The starting design is an 88-residue helical minibinder set against a ketoreductase (KR) domain-containing protein from Kickxellomycotina.

Target sequence: MGFSPFPQDKQEWVPRTRQDGKTAIVTGSSKGIGLSTAQTLAALGAHVVLVGIDPDWVFEEAIEKIVNVTGCLPSKLEHMHMDLGSQASIRKFADAWARRSDTSIHILVNNAGIPGMPGLSEDGWEMCWGINYIGTTLLTRSLLRFMTPFNRKDGDDSSVEFNSTTAESFEPARIVFVSSSAHLYTLGLSLDEKYLSTPGSGFFSFRYGQSKLAVLIFARELANRLESAFDSPMRKVRLEKEPIKSGPLAGPIHVYTVHPGSTSSAFWSGFPSFVQKLLSRFCQTTDQGAMTSVYCATEPSISDETGLYYADCQVASFSSYAQDRELSKVLWKSTCEWTACSESIV

Starting binder sequence: SLDDEADKFLDEILDPNSDFMKKNKGKDLFVVLLMILKSFAKEGIKVKRETLERMVDIMLKLYKQQYGDDNIEELSEKLNGVVDKIAR

Predicted complex (target, then binder):
Amino acid sequence: MGFSPFPQDKQEWVPRTRQDGKTAIVTGSSKGIGLSTAQTLAALGAHVVLVGIDPDWVFEEAIEKIVNVTGCLPSKLEHMHMDLGSQASIRKFADAWARRSDTSIHILVNNAGIPGMPGLSEDGWEMCWGINYIGTTLLTRSLLRFMTPFNRKDGDDSSVEFNSTTAESFEPARIVFVSSSAHLYTLGLSLDEKYLSTPGSGFFSFRYGQSKLAVLIFARELANRLESAFDSPMRKVRLEKEPIKSGPLAGPIHVYTVHPGSTSSAFWSGFPSFVQKLLSRFCQTTDQGAMTSVYCATEPSISDETGLYYADCQVASFSSYAQDRELSKVLWKSTCEWTACSESIV
Amino acid sequence: SLDDEADKFLDEILDPNSDFMKKNKGKDLFVVLLMILKSFAKEGIKVKRETLERMVDIMLKLYKQQYGDDNIEELSEKLNGVVDKIAR
């Protein structure tokens, strides 16, 4: 098969860059888009930790599927329990991670989420807010100290060192947030705690869209703060005293937000045809939906990008609410208070 | 026509015994109507003002039932702002 001398468009993008030696965490990865994301990273040679709330046997089946499809060594796959609806569960997960012999995380894919659920989370939040936003942000903050630049020189030959990007021994760590085009179908955010603690409705709720908008806003603010930390004079002083192995001062950590597309048409099947036609972009297969997450996690040409939003394996536009600097700062401060995290990431 | 299709859809939502409502029990119809409304605006689709006003009235009722009365006046203002962009 000959290559065209011209660039291929987004539907021609395929995962190709090996991830050997990297550790990746994928949340919500027992099924659906998360499973396909984990499978593709494993096929590229990454060590993949599947994380979620399902029973062990569900994750064991998921791992068997990955091994059967990819032929990867079973030792490249493991699973760990974590409930994003419980701040205690997230802290327990982070503590367990800290006790590993190798705590490095090179790729974090925040894929887990719910479209809607009645009731309140263990910590008293509306379920979409509690799981999709509070839990995801606390997990990310709790794991940030383990985010590690990757040294590709292990096993490299001299031709890799010729290119300044590949000759440099370190690749940025990557954090991928899965948002949704549902973030466009909001009327902004309410940060009123009474509202955020009032139970929502069921499947595909208005709260879902608001939670996914908040994820995008948080991801963009985190990207800005990570760049500031990496560029700071404090980092230079710290490095003169001792090496920094992981976290915001060790190397660049880049943040990507993804719209993976809808994976189910069953929600819309009972609606009038004009509605289905108008909203048809919410219908995509699981494998097609995972491709943009893998693109953000692995594609070399975007390695220097951070704080952007992606759909269909390319940069995409997003809501003007996510461009509001005052909202971003207020959300960051409130989130730190709600999760008992420092406003400083260092 | 699109106006007629939208009005028929709103009739089905208002009838708790319609086949549509029976089939779609448990779905957040406020969100669905919001998605439709904003998609009209995004695609430059013009709709009869009376149909849009009817849609907003239904949306406000659904919001009250699901989320309570807080912020209803603010919500109404935001929704009518979107209507003004779409109404023929």

Every structure and every effect on binding described here comes from computation, with no experiment behind it.

Binder helix 3 lies across a largely hydrophobic surface, where V31, V32, L34, M35 and I36 meet target residues including Y185, F206, W268, F271 and L278. On the same helix, K38 hydrogen-bonds to the target backbone. To one side, binder F9 and F20 rest against target F271. To the other, binder Y67, D70 and K78 reach target R207, K194 and L187, respectively. Each variant is built on the best design so far, called the parent, and all substitutions are in the binder.

G26L produces looser predicted binding than the parent. This loop glycine only grazes target G202 and F203, and the leucine finds no lasting partner, although binder Y67 gains a contact with target G200. The contacts do not explain the decline. The loop may need a backbone shape that glycine adopts more easily, and G26 stays.

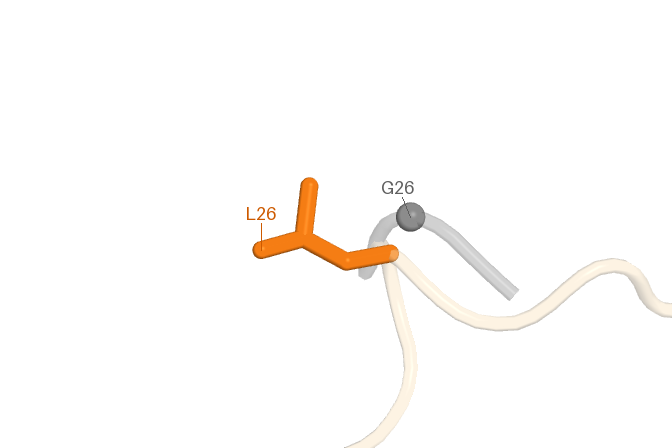
G26L, with the old side chain in gray and the new one in orange; target residues, blue in close-ups, are too distant to be drawn here. In every panel, a dashed line is a polar contact in that particular model; the discussion ignores those that don't recur across predictions.

V32M seems to hurt binding in the model. The valine on helix 3 sits among target F267, W268 and F271, and methionine reaches the same rings. However, binder K27 and L29 lose their packing on target F271, and binder F9 loses target V275. The longer side chain probably crowds a space that valine already fills, so the parent stands.

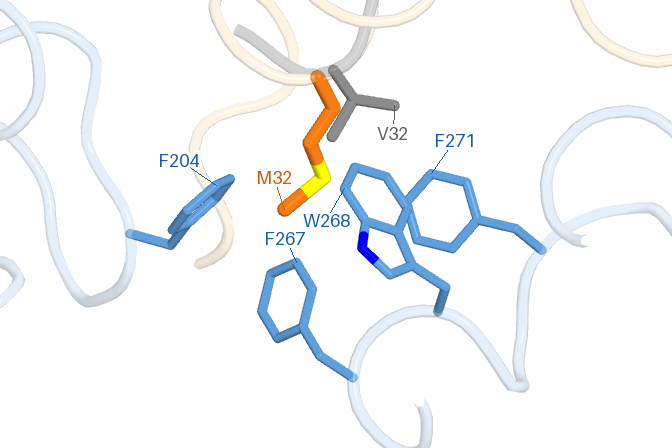
V32M with target F204, F267, W268 and F271.

F20K is a predicted regression from the parent. The phenylalanine on helix 2 covers target G270 and F271, whereas lysine merely brushes G270. Binder N24 picks up contacts with these residues, but binder V32 loses target W268. A flexible, charged side chain appears to be a poor replacement for a ring on this aromatic patch, and F20 is retained.

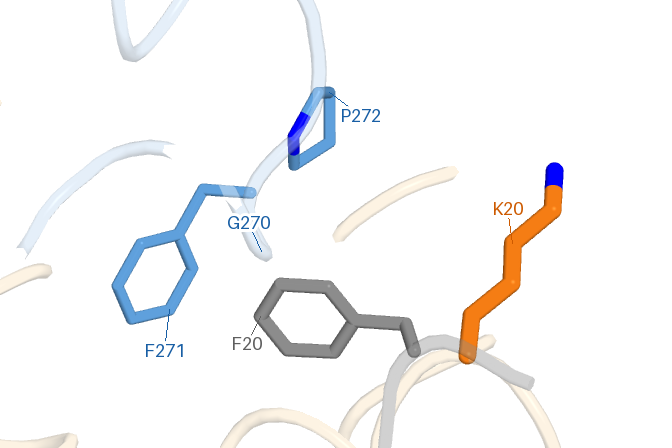
F20K with target G270, F271 and P272.

The K78Y variant is modelled to associate far less readily than the parent and is dropped. The lysine on helix 5 lies against target L187 and hydrogen-bonds to its backbone. With tyrosine, the binder cannot be placed reliably, so there are no new contacts to interpret. A bulky ring may be unable to reproduce the lysine's slender reach to the backbone.

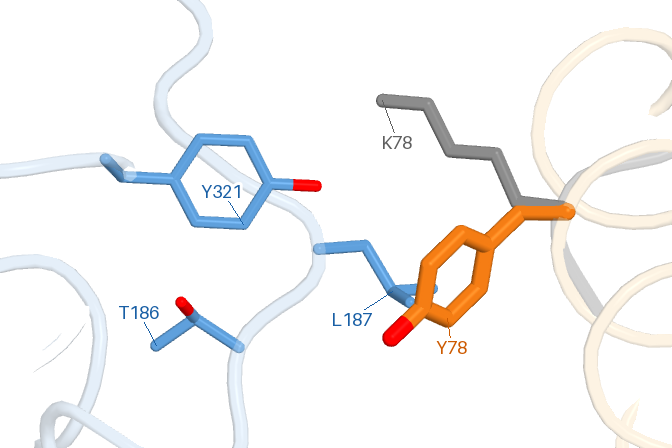
K78Y laid onto the parent's pose, with target T186, L187 and Y321.

The predicted affinity of N24D/K38N trails the parent's by a wide margin. In the parent, loop residue N24 only skims target F267, G270 and F271, while K38 rests on target Y185 and hydrogen-bonds to the backbone of L184 and T186. The variant has no dependable pose. Asparagine is plausibly too short to replace the lysine, but the new charge at position 24 could also contribute. Neither substitution is kept.

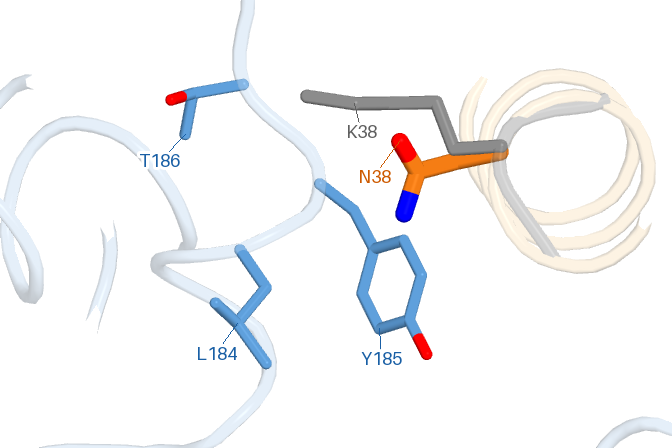
K38N from N24D/K38N, laid onto the parent's pose, with target L184, Y185 and T186.

The L29A/L75F variant's computed affinity decreases sharply. On helix 3, L29 leans on target F271, whereas alanine meets target F203 through packing and a hydrogen bond between backbones. On helix 5, L75 touches target L187, but phenylalanine holds no steady contact. The new interaction apparently fails to compensate for the lost leucine packing, though the blame cannot be divided. The parent is unchanged.

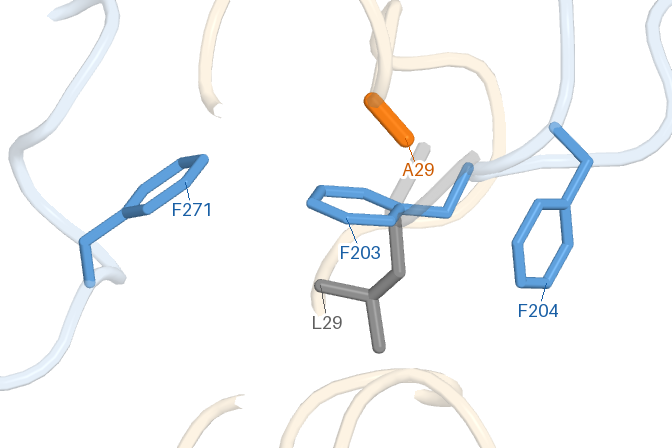
L29A from L29A/L75F, with target F203, F204 and F271.

F30I/Y67D gives much looser predicted binding than the parent. Isoleucine preserves the contact that F30 on helix 3 makes with target F206. On helix 4, Y67 lies against target F206 and R207, while aspartate touches target Y195 and forms a salt bridge with R207. Binder D28 also loses its hydrogen bond to target S201. The loss of aromatic surface at either position may outweigh the new charge pair, and the variant is set aside.

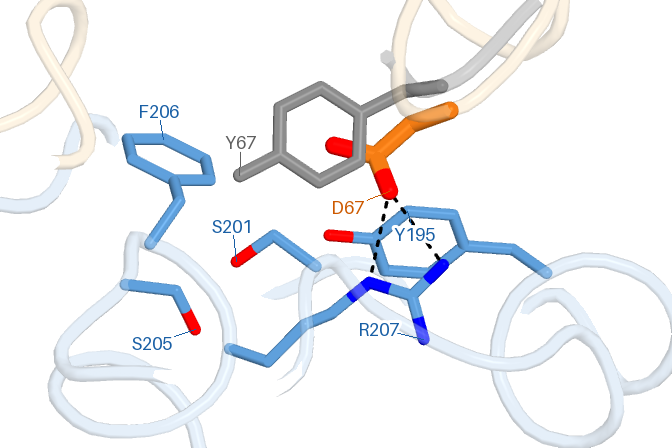
Y67D from F30I/Y67D, with target Y195, S201, S205, F206 and R207.

I36W/K38N appears to hurt modelled binding severely and is also discarded. In the parent, I36 fits against target V275 and L278, and K38 ties helix 3 to the target backbone. No trustworthy pose emerges for the variant. Tryptophan may be too large, or asparagine too short. K38N is shared with the earlier N24D/K38N, which casts suspicion on it without isolating its effect.

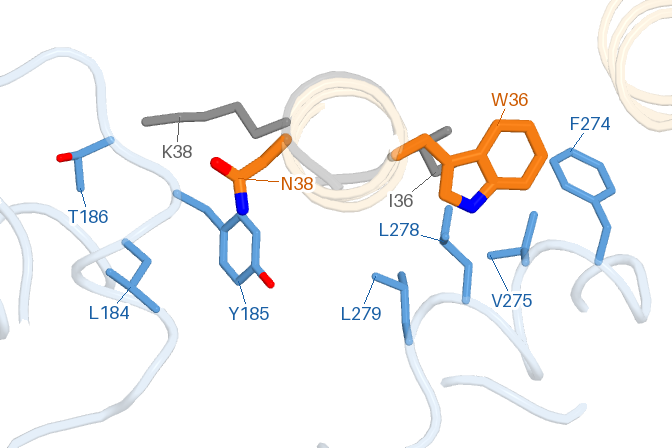
I36W/K38N laid onto the parent's pose, with target L184, Y185, T186, V275 and L278.

D70I is a predicted improvement on the parent. The loop aspartate forms a salt bridge with target K194, and isoleucine instead packs against K194 and its neighbour Y195. Nearby, binder Y63 and Y67 leave target F206 and gain target Y195 and T198, respectively, while binder N71 hydrogen-bonds to target S190. Farther off, binder F20 loses target G270. An exposed salt bridge often gives little net benefit in water, so covering the tyrosine ring and the lysine's hydrocarbon stem is probably worth more. The D70I design becomes the parent.

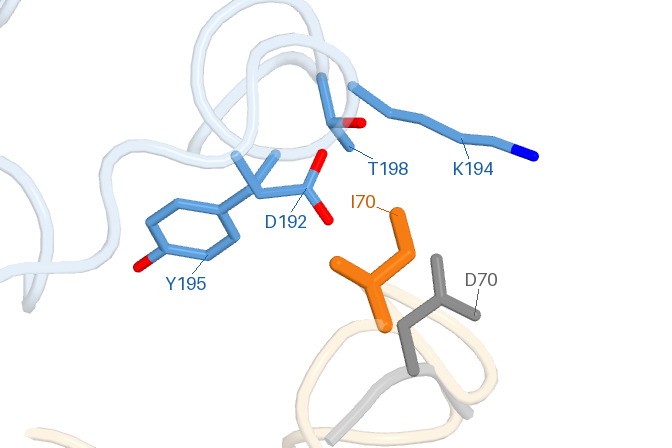
D70I with target D192, K194, Y195 and T198.

With V31D, the binder is expected to associate less readily than this new parent. The valine on helix 3 nestles against target F204, S205 and F206. Aspartate gives up F204 and hydrogen-bonds to the F206 backbone, while binder D28 loses its own bond there. Binder L34 and Y63 also lose target T186 and Y195, respectively. The likely cost is a charge placed among aromatic rings for no net gain in hydrogen bonding. V31 remains.

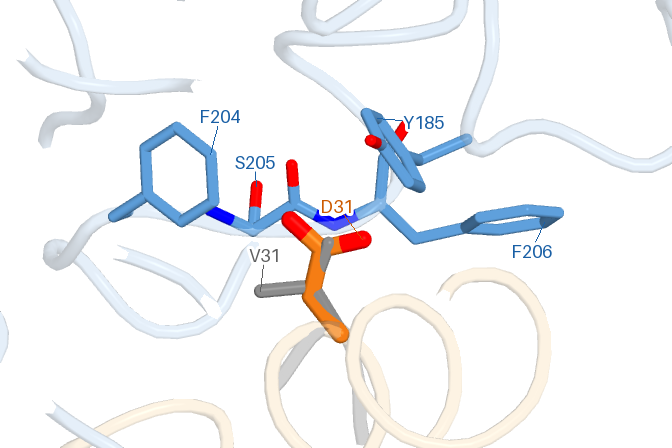
V31D with target Y185, F204, S205 and F206.

The computed affinity conferred by K42L roughly equals that of the parent. The lysine on helix 3 sits near target R281, another positive charge. Leucine removes that pairing and settles on target Y185. In exchange, binder K38 loses its bond to the backbone of target L184, and binder L29 and Y63 lose target F271 and Y195, respectively. The gains and losses seem to cancel, and the parent stays as it is.

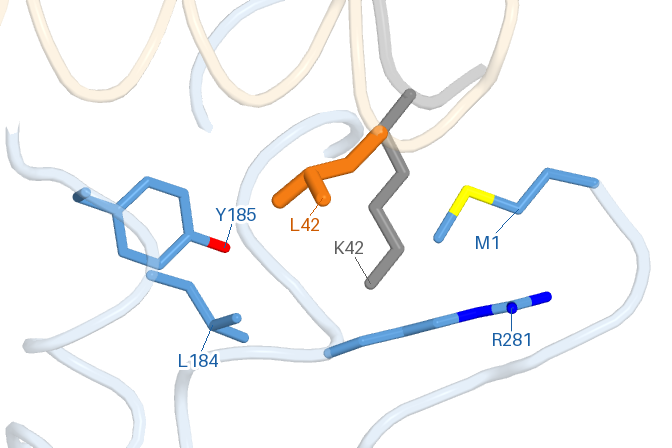
K42L with target M1, L184, Y185 and R281.

The K25A/V31D variant's predicted affinity falls steeply, and it is not carried forward. D31 again trades packing on target F204 for a bond to the F206 backbone. Binder D28 loses its hydrogen bonds to target S201 and F206, and binder K38 loses its bond to target L184. The drop is larger than with V31D alone, which suggests an added cost from K25A. Direct contacts do not explain this, since neither lysine nor alanine at that loop position steadily touches the target.

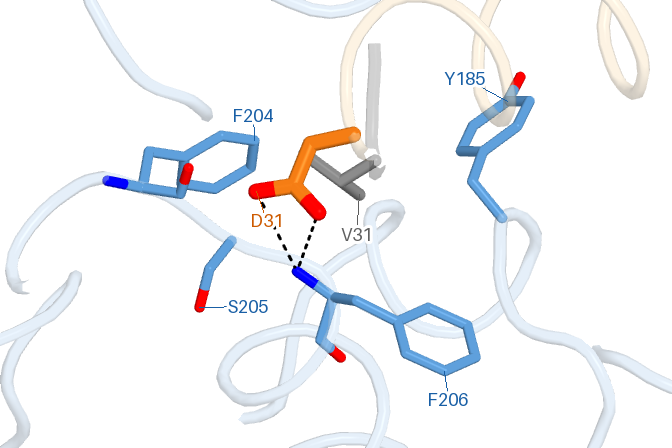
V31D from K25A/V31D, with target Y185, F204, S205 and F206.

E73D produces modelled binding about equivalent to the parent's. Neither acid at this helix 5 position engages the target, and the only contact lost is the packing of binder D28 on target S201. Shortening a side chain outside the interface while keeping its charge appears to matter little. The parent keeps E73.

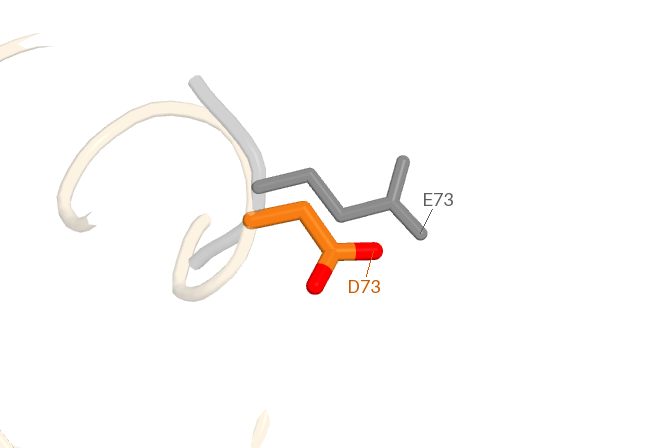
E73D, with no target residue near enough to be drawn.

Y67F/N71D seems to make little difference to predicted binding. Phenylalanine keeps the tyrosine's packing on target Y195, T198 and R207 but lacks its hydrogen bond to R207. In the loop, aspartate keeps the asparagine's bond to target S190. Binder K27 and I70 gain target F203 and D192, respectively, while binder D28 lets go of target S201. The ring at position 67 may matter more than its hydroxyl, although the substitutions could be offsetting each other. Neither is adopted.

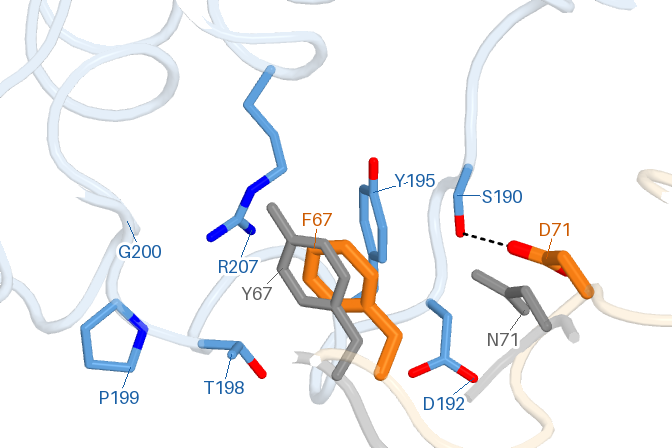
Y67F/N71D with target S190, D192, Y195, T198 and R207.

K42L/N71I is a computed improvement on the parent. L42 again replaces a charge near target R281 with packing on target Y185. I71 gives up the hydrogen bond to target S190 and lies against D192 and Y195. Binder A6, Y67 and I70 gain target F274, G200 and T198, respectively, while binder D28, L29 and L34 lose contacts with target F206, F271 and T186. Because K42L alone is neutral on the same parent, the gain probably comes from N71I, by itself or together with L42, as it extends the nonpolar cover over target Y195. Both substitutions are kept.

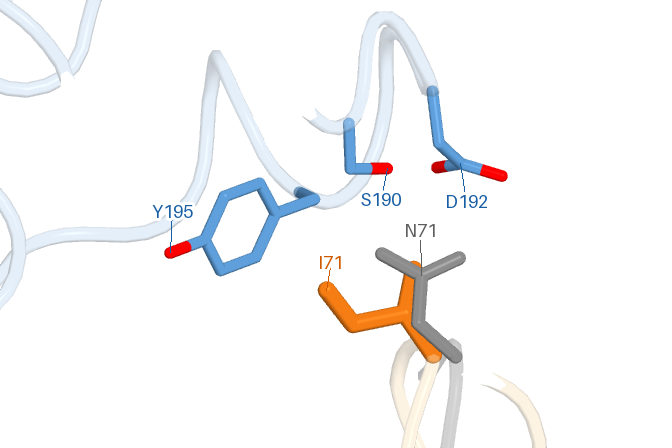
N71I from K42L/N71I, with target S190, D192 and Y195.

The best design overall is K42L/D70I/N71I. It is predicted to bind far better than the starting design, and its interface is modelled with confidence.

Final binder sequence: SLDDEADKFLDEILDPNSDFMKKNKGKDLFVVLLMILKSFALEGIKVKRETLERMVDIMLKLYKQQYGDIIIEELSEKLNGVVDKIAR

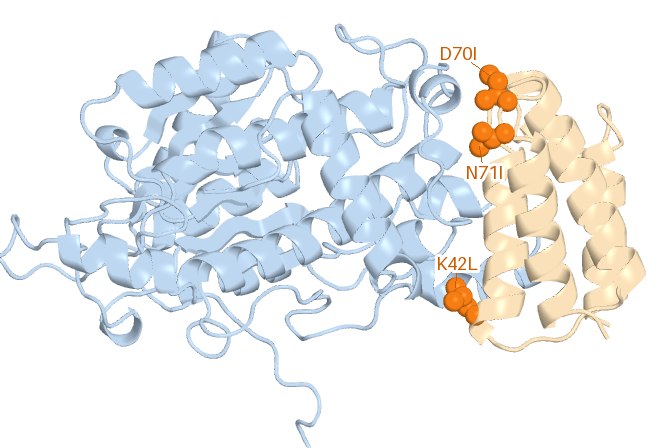
The final complex, with the target in pale blue, the binder in pale orange and the side chains of K42L/D70I/N71I as orange spheres.

The predictions favor a binder that lays a nonpolar helix across this target's aromatic surface. Compact valines suit binder positions 31 and 32, against target F204 and F206 on one side and W268 and F271 on the other, with binder L34, M35 and I36 continuing the hydrophobic face. At the edges, the models favor a ring at position 20 over target F271 and a lysine at 78 reaching the backbone of target L187. A lysine at 38 and a ring at 67 also look useful, though that evidence comes only from paired substitutions. The predicted gains center on target Y195, where branched hydrophobic residues at binder positions 70 and 71 replace polar ones, accompanied by leucine at 42 on target Y185.

The predictions disfavor an acid at binder position 31, a longer side chain at 32, a positive charge at 20, a bulky ring at 78 and leucine in place of the loop glycine at 26. They also caution against giving up well-fitted nonpolar packing to gain a salt bridge or hydrogen bond.